# Side-chain replacements in a minibinder against an NTF2 family protein

The surface this binder covers is a stretch of β-sheet and its neighbouring loops, where aromatic and aliphatic side chains mix with charged ones. It belongs to a nuclear transport factor 2 (NTF2) family protein from Actinomycetes, and the 66-residue minibinder lays two helices across it. All the structures and binding effects here come from computational prediction, not from laboratory measurement.

Target sequence: MSAFPDNLRKAISTHDLEALVACFTQDYRCDMPTHPARSFVGQDVVRKNWTGLFARVPDIEARVLRSVQDGDVVWSEWEMTGTAVDDTRFLARGVVVAHTEGDRVAQANFYLDPVERDGA

Starting binder: SVRSEEEAEEALRRLARSFVAFFAEFQRVYENSNAENREKLFKIFMAYLRRFLEELERLEREFRRR

Predicted starting complex, target first:
């Protein structure tokens, strides 16, 4: 399959949960330095979180605005958009610094959060 | 409260460590990149700074006392 970040972008935008989970290693470590309590370990948590997000934002789409690869580390800027089931707009922006093993992400620092559109 | 003040200080220390770690890694990759990738990395850094500033503002509101 393709490599990060394109494999993840495609899985999100096609709503393919199993392809999405496969973008990460079994013991994937997700660090969220600005929200440390939200950090987690494991593919099972990836599946749980994205099952929930797909249910809340059934038309979610993802874009990779830009990326830079430095060996096994990929720096990427993301935007995700959609309409939540309560008819509110969903918009998330930010940065992911991913440490890869082959085509899969083994660890990432995640700086990607929902944002206010009017504050731009 | 003493516990609330300690929690705010700890949160600021975590944010500061996160910024230092991010910037050190960013500087290294930036210095070793060609012009095209430096331009992309600068935009990525700006996107990071926007998220970082929003979190600082949230912490200020959460732990601030009048």
């Amino acid at each position: 399959m393709s490599a990060f970040p394109d494999n993840l972008r495609k899985a999100i935008s096609t709503h393919d949960l199993e392809a999405l989970v496969a973008c990460f290693t079994q013991d994937y470590r997700c660090d969220m330095p600005t929200h440390p309590a939200r950090s987690f370990v494991g593919q099972d948590v990836v599946r749980k979180n994205w099952t929930g997000l797909f249910a809340r934002v059934p038309d979610i789409e993802a874009r990779v605005l830009r990326s830079v690869q430095d060996g096994d580390v990929v720096w990427s800027e993301w935007e995700m958009t959609g309409t939540a089931v309560d008819d509110t707009r969903f918009l998330a922006r930010g940065v992911v610094v991913a440490h890869t093993e082959g085509d899969r992400v083994a660890q990432a620092n995640f700086y990607l959060d929902p944002v206010e559109r009017d504050g731009a | 409260s003493v516990r609330s003040e300690e929690e705010a200080e700890e949160a600021l220390r975590r944010l500061a460590r996160s910024f230092v770690a991010f910037f050190a890694e960013f500087q290294r990759v930036y210095e070793n990149s060609n012009a095209e990738n430096r331009e992309k990395l600068f935009k990525i850094f700006m996107a990071y700074l926007r998220r970082f500033l929003e979190e600082l503002e949230r912490l200020e509101r959460e732990f601030r006392r009048r």

## Asn37Asp

The predicted outcome for Asn37Asp, compared with the starting design, is a large loss. Asn37, on the binder's second helix, rests against target Val68, while the variant has no reliable docked position. Aspartate is almost the same shape, so a negative charge beside a hydrophobic residue may be the problem.

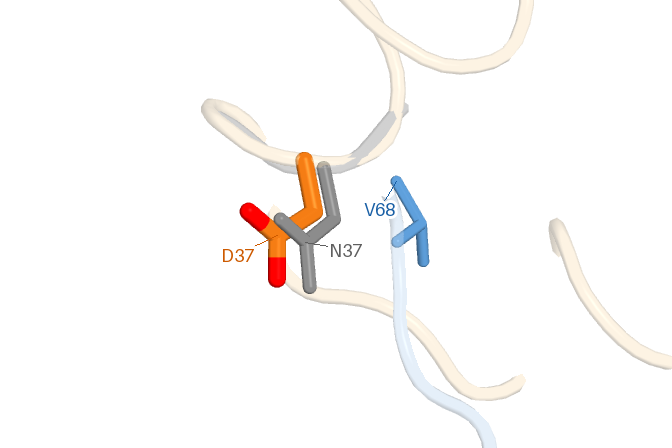
Asn37Asp near target Val68, overlaid on the earlier pose, with the old side chain gray, the new one orange and the target blue. These views use one predicted model apiece and draw its polar contacts as dashes; the text counts only contacts that most of the models share.

## Ala47Gly

With Ala47Gly in place, the binder is predicted to fall far short of the starting design. Ala47 on helix 2 sits against target Glu77, which glycine hardly reaches, and binder Arg51 leaves target Gly94. Removing the methyl group probably costs both packing and helix stability.

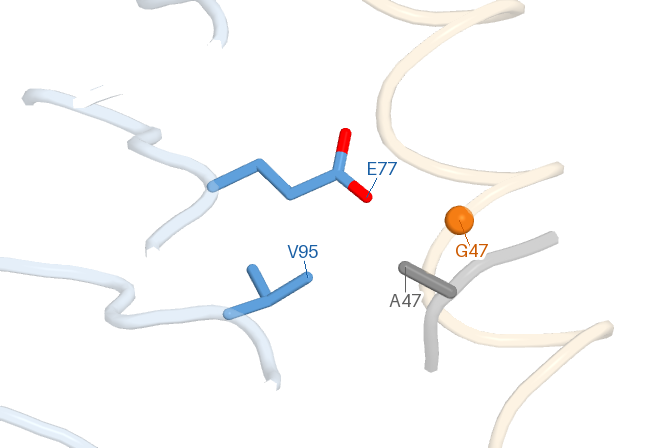
Ala47Gly with target Glu77 and Val95.

## Glu55Asp

Judged against the starting design, Glu55Asp gives weaker predicted binding. Either acid at this helix 2 position touches target Thr34, though binder Arg51 again loses target Gly94. The contacts explain little, but aspartate's shorter reach and lower helix propensity could contribute.

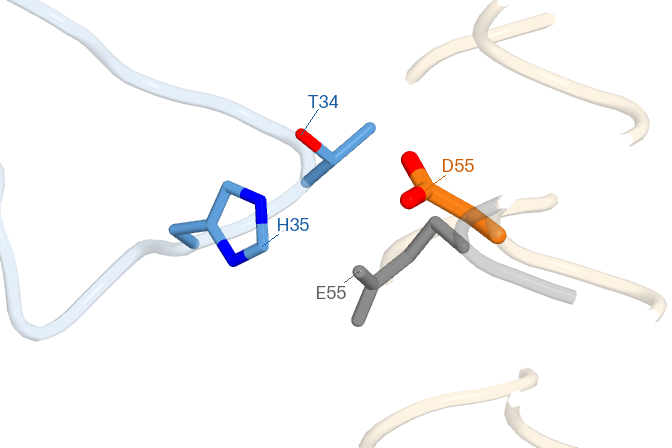
Glu55Asp with target Thr34 and His35.

## Ala21Ile and Glu55Lys

Together, Ala21Ile and Glu55Lys reinforce the modelled interaction. On helix 1, Ala21 has no consistent partner, whereas isoleucine reaches target Pro33. Lys55 stays against target Thr34 and adds a salt bridge to target Asp113, a charge that glutamate would repel.

Binder Arg51 also trades its contact with target Gly94 for a salt bridge to Asp113 and a hydrogen bond to the Pro114 backbone. Binder Phe22 gains a backbone hydrogen bond with target Tyr111. Neither replacement is tested alone, so the credit belongs to the pair, and both carry forward in the best design so far.

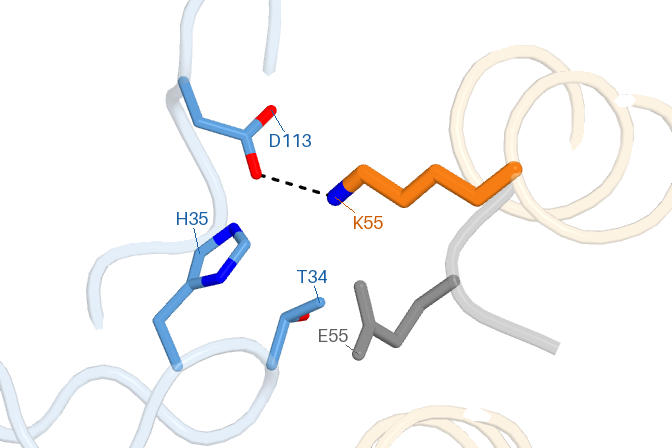
Glu55Lys with target Thr34, His35 and Asp113.

## Lys43Arg

The computed result for Lys43Arg, relative to the best design so far, is a wash. Both side chains extend from helix 2 to lie against target Arg66, so one positive charge still sits close to another.

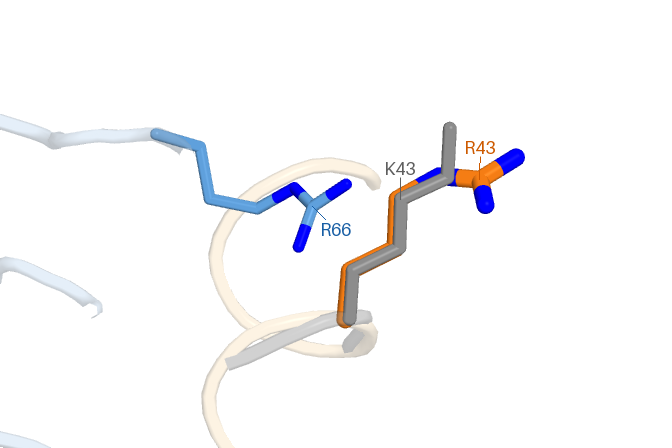
Lys43Arg with target Arg66.

## Lys43Tyr

With Lys43Tyr, the binder is expected to roughly match the best design so far. Tyrosine keeps the contact with target Arg66 and removes the like-charge pairing. That repulsion apparently costs little, and Lys43 stays.

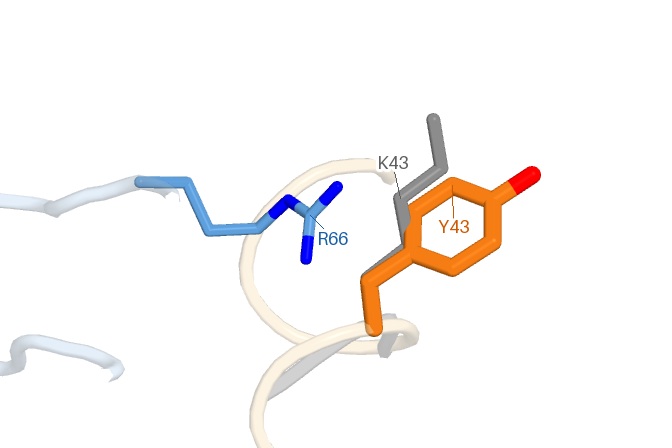
Lys43Tyr with target Arg66.

## Phe26Leu and Lys40Ile

Against the best design so far, Phe26Leu with Lys40Ile brings no clear change in predicted binding. On helix 1, leucine touches target Trp75 as phenylalanine does. On helix 2, isoleucine keeps lysine's contact with target Val68 and adds Arg66. Both positions seem tolerant, although opposing effects could cancel, and neither replacement is kept.

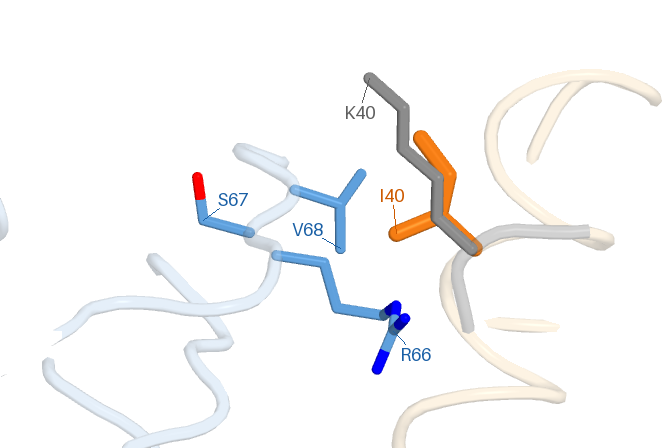
Lys40Ile with target Arg66, Ser67 and Val68.

## Glu25His and Ala47His

Glu25His and Ala47His together severely undermine the predicted interaction, and the variant has no dependable binding pose. In the best design so far, Glu25 on helix 1 lies against target Trp75 and hydrogen-bonds to His99, while Ala47 meets target Glu77. Histidine might disrupt the first site or crowd the second, but this trial cannot separate the two.

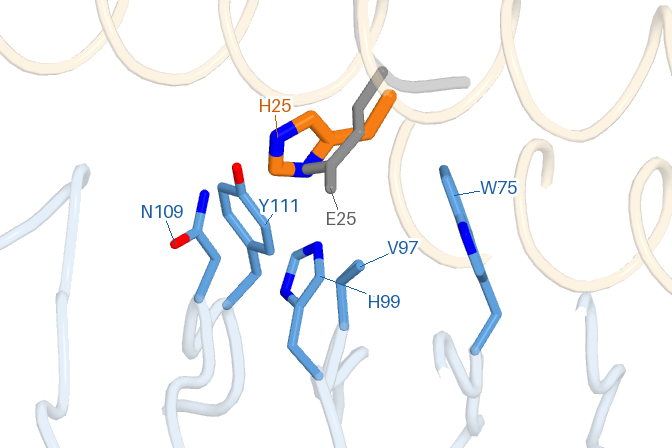
Glu25His with target Trp75, Val97, His99, Asn109 and Tyr111.

## Ser18Ala

For Ser18Ala, the predicted outcome is about even with the best design so far. Either side chain on helix 1 fits against target loop residues Pro33 and Thr34, suggesting that the hydroxyl is dispensable. Ser18 remains.

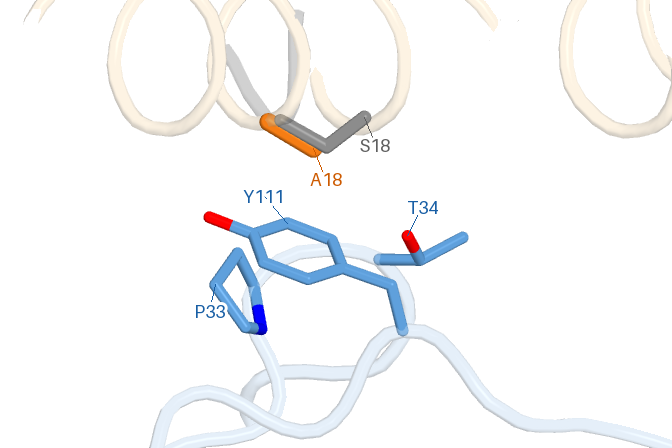
Ser18Ala with target Pro33, Thr34 and Tyr111.

## Ser18Met

With Ser18Met in place, the binder is predicted to do far worse than the best design so far. Methionine keeps target Pro33 but loses Thr34, which binder Leu15 picks up. Binder Ile21 comes off Pro33, and binder Phe22 shifts from target Val95 to Val97 and loses its backbone hydrogen bond with Tyr111. Since serine and alanine both fit, the likely cause is a long side chain displacing helix 1.

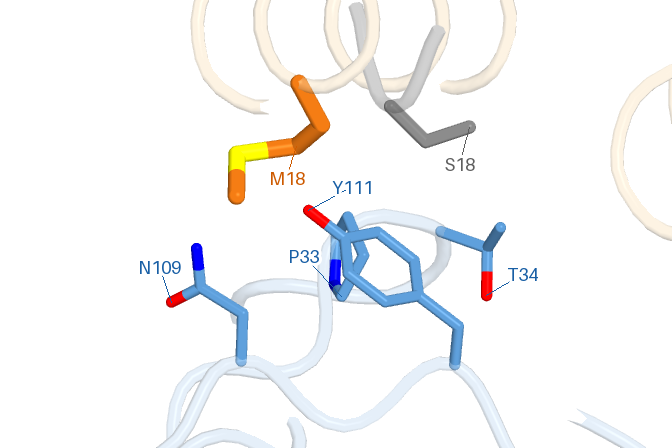
Ser18Met with target Pro33, Thr34, Asn109 and Tyr111.

## Tyr48Ala

Compared with the best design so far, Tyr48Ala greatly diminishes predicted binding. Tyr48 on helix 2 packs against target Tyr111, whereas alanine only grazes Val95. Binder Arg51 also loses target Arg93. The ring probably fills space that a methyl group leaves empty.

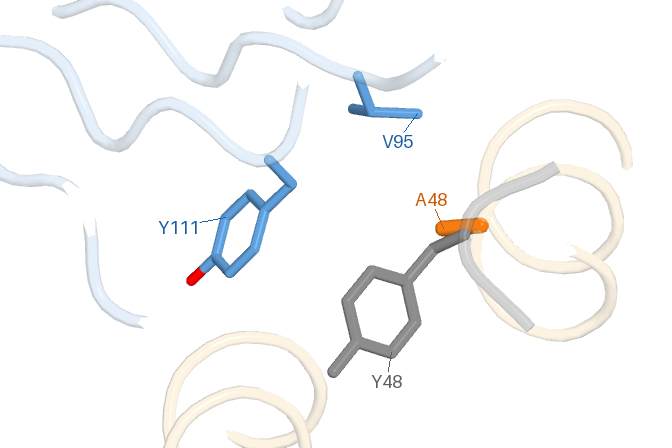
Tyr48Ala with target Val95 and Tyr111.

## Leu41Ile

Leu41Ile weakens the modelled interaction relative to the best design so far. From helix 2, leucine spans target Val68 and Trp75, but isoleucine reaches only Trp75. The two are isomers, so shape probably matters here: isoleucine branches next to the backbone, which is also less favorable in a helix.

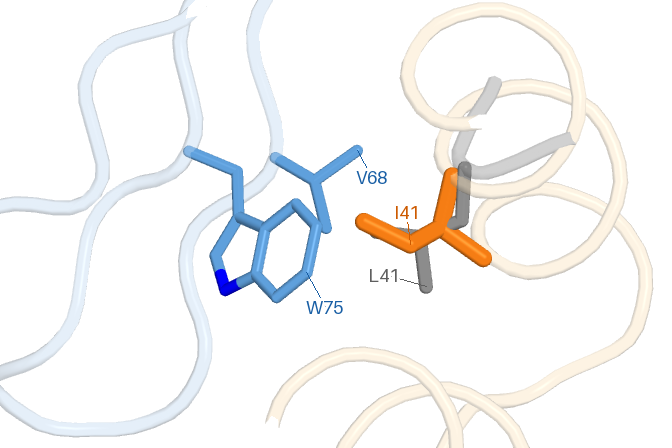
Leu41Ile with target Val68 and Trp75.

## Phe22Pro and Lys55Phe

The predicted outcome for Phe22Pro with Lys55Phe is a large loss against the best design so far. Phe22 on helix 1 contacts target Trp75, Val95 and Tyr111. Proline retains only Tyr111, without the backbone hydrogen bond, and binder Ile21 slips off target Pro33. Phe55 still touches target Thr34 but cannot form lysine's salt bridge to Asp113.

Lost aromatic packing, a helix distorted by proline and the missing charge are all plausible causes, and their shares are unknown.

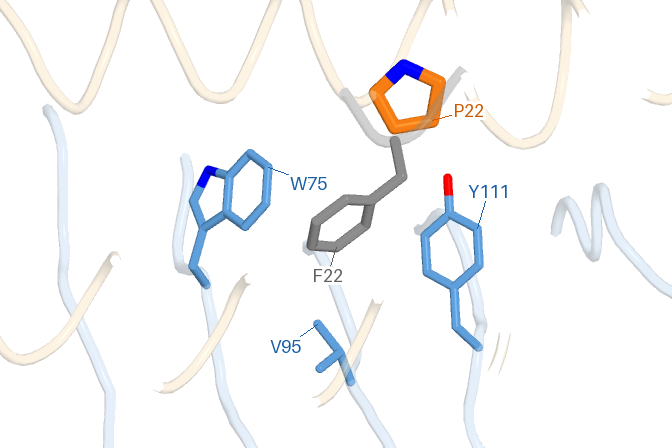
Phe22Pro with target Trp75, Val95 and Tyr111.

## Leu41Val

Carrying Leu41Val, the binder is expected to lag far behind the best design so far. Valine still touches target Val68 and Trp75, and new hydrogen bonds even link binder Ser33 to target Asp70 and binder Asn37 to the Gln69 backbone. The contacts therefore don't explain the drop. Valine shares isoleucine's β-branching and is smaller, which may account for its faring worse still.

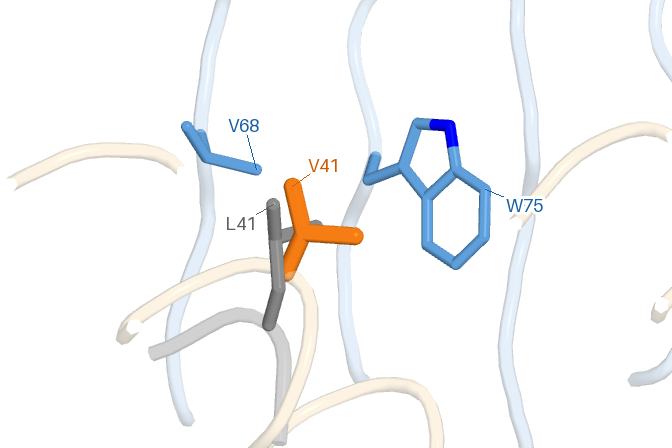
Leu41Val with target Val68 and Trp75.

## Ile44Trp

Judged against the best design so far, Ile44Trp sharply reduces predicted binding. Ile44 on helix 2 nestles among target Arg66, Trp75 and Val95, while the tryptophan variant cannot be placed with confidence. The indole is probably too bulky for that space.

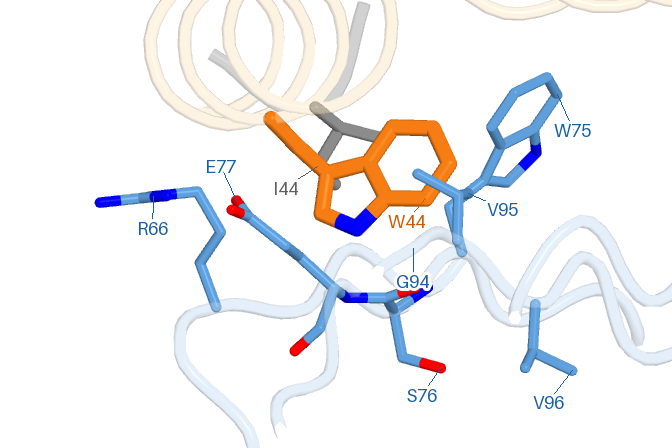
Ile44Trp overlaid on the earlier pose, with target residues including Arg66, Trp75, Glu77 and Val95.

## Val29Ser

Val29Ser strengthens the predicted interaction over the best design so far. Valine on helix 1 simply presses against target Asp70 and Trp75. Serine keeps both contacts and hydrogen-bonds to each, so a hydroxyl seems to suit the neighbouring carboxylate and indole NH better than a hydrocarbon does.

Hydrogen bonds also appear from binder Glu25 to target Asn109 and from binder Asn32 to target Asp70. Ser29 carries forward.

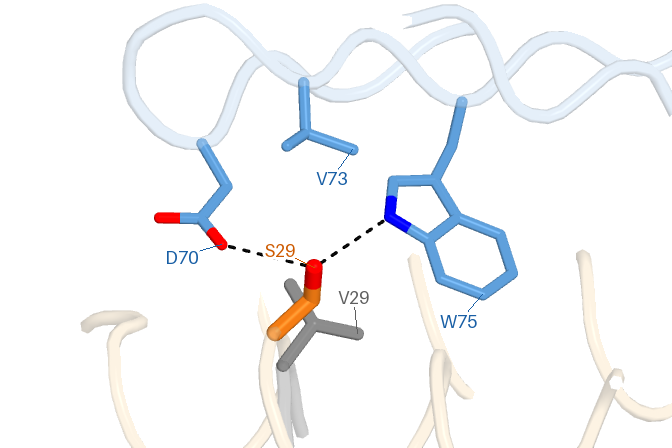
Val29Ser with target Asp70, Val73 and Trp75.

## Arg14Asp

The computed outcome for Arg14Asp is a gain over the best design so far. Both residues touch target Pro36 from helix 1, and binder Arg58 actually loses a hydrogen bond to the target's Glu116 backbone. The contacts offer no explanation for the improvement, but Asp14 carries forward.

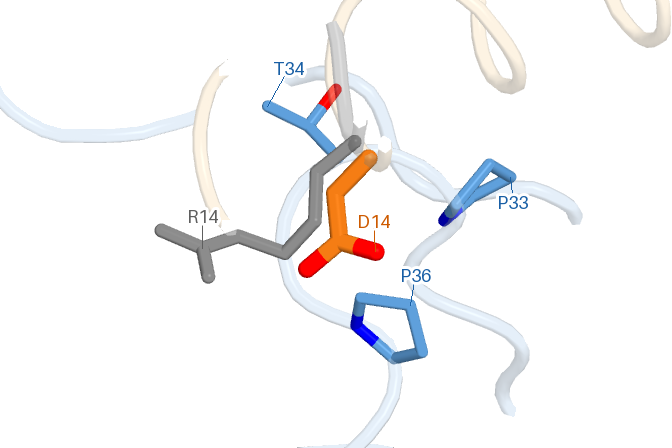
Arg14Asp with target Pro33, Thr34 and Pro36.

## Ile44Tyr

With Ile44Tyr in place, the binder is predicted to trail the best design so far by a wide margin. Tyrosine keeps isoleucine's partners, extends to target Ser67, Val68, Ser76 and Glu77, and hydrogen-bonds to the Ser67 and Val68 backbone. However, binder Phe22 loses target Val95, and binder Ser29 loses target Asp70.

As with tryptophan, the ring seems too large, gaining local contacts at the expense of the fit elsewhere. Ile44 stays.

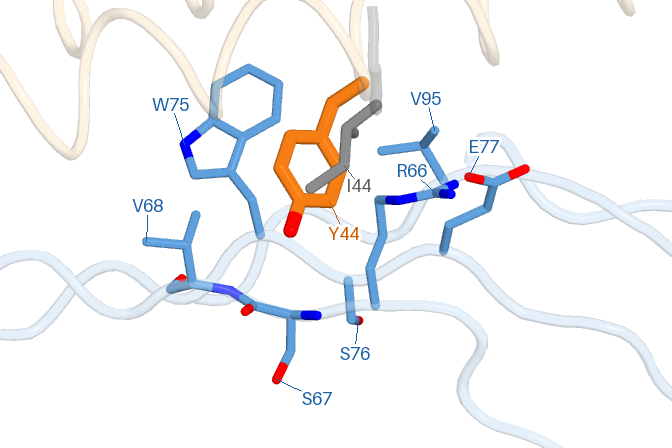
Ile44Tyr with target residues including Arg66, Ser67, Val68, Trp75 and Val95.

## The resulting design

The overall best design combines Arg14Asp, Ala21Ile, Val29Ser and Glu55Lys. It is predicted to bind far better than the starting design, with a confidently modelled interface.

Final binder: SVRSEEEAEEALRDLARSFVIFFAEFQRSYENSNAENREKLFKIFMAYLRRFLEKLERLEREFRRR

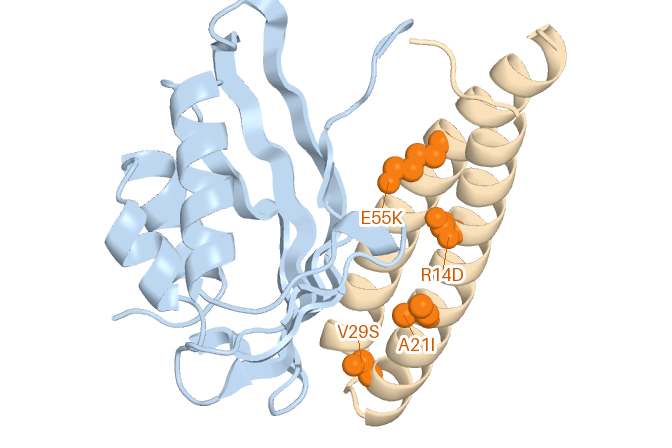
The final complex, with the target pale blue, the binder pale orange and the side chains that differ from the start as orange spheres.

## What this target wants from a binder

The predictions favor a closely fitted hydrophobic core over target Val68, Trp75, Val95 and Tyr111. On the binder, that means leucine at 41, isoleucine at 44 and a large aromatic such as tyrosine at 48. Phe22 sits in the same core, although it is never replaced alone. Tight spots call for small side chains: serine or alanine at binder position 18, and probably alanine at 47.

Around the core, the models favor matched polar groups. Binder Ser29 hydrogen-bonds to target Asp70 and Trp75, binder Glu25 meets target His99 and Asn109, and binder Arg51 and Lys55 pair with target Asp113. The gain with Lys55 is shared with Ile21, which covers target Pro33. Aspartate is preferred to arginine at binder position 14, for unclear reasons. Position 43 is permissive, and 26 and 40 may be too.

In the binder, the predictions argue against aromatic rings at 44, β-branched residues at 41, a long side chain at 18, aspartate at 37 or 55, and cutting 47 to glycine or 48 to alanine. Extra contacts are no guarantee of better predicted binding, especially when they pull the rest of the interface out of place.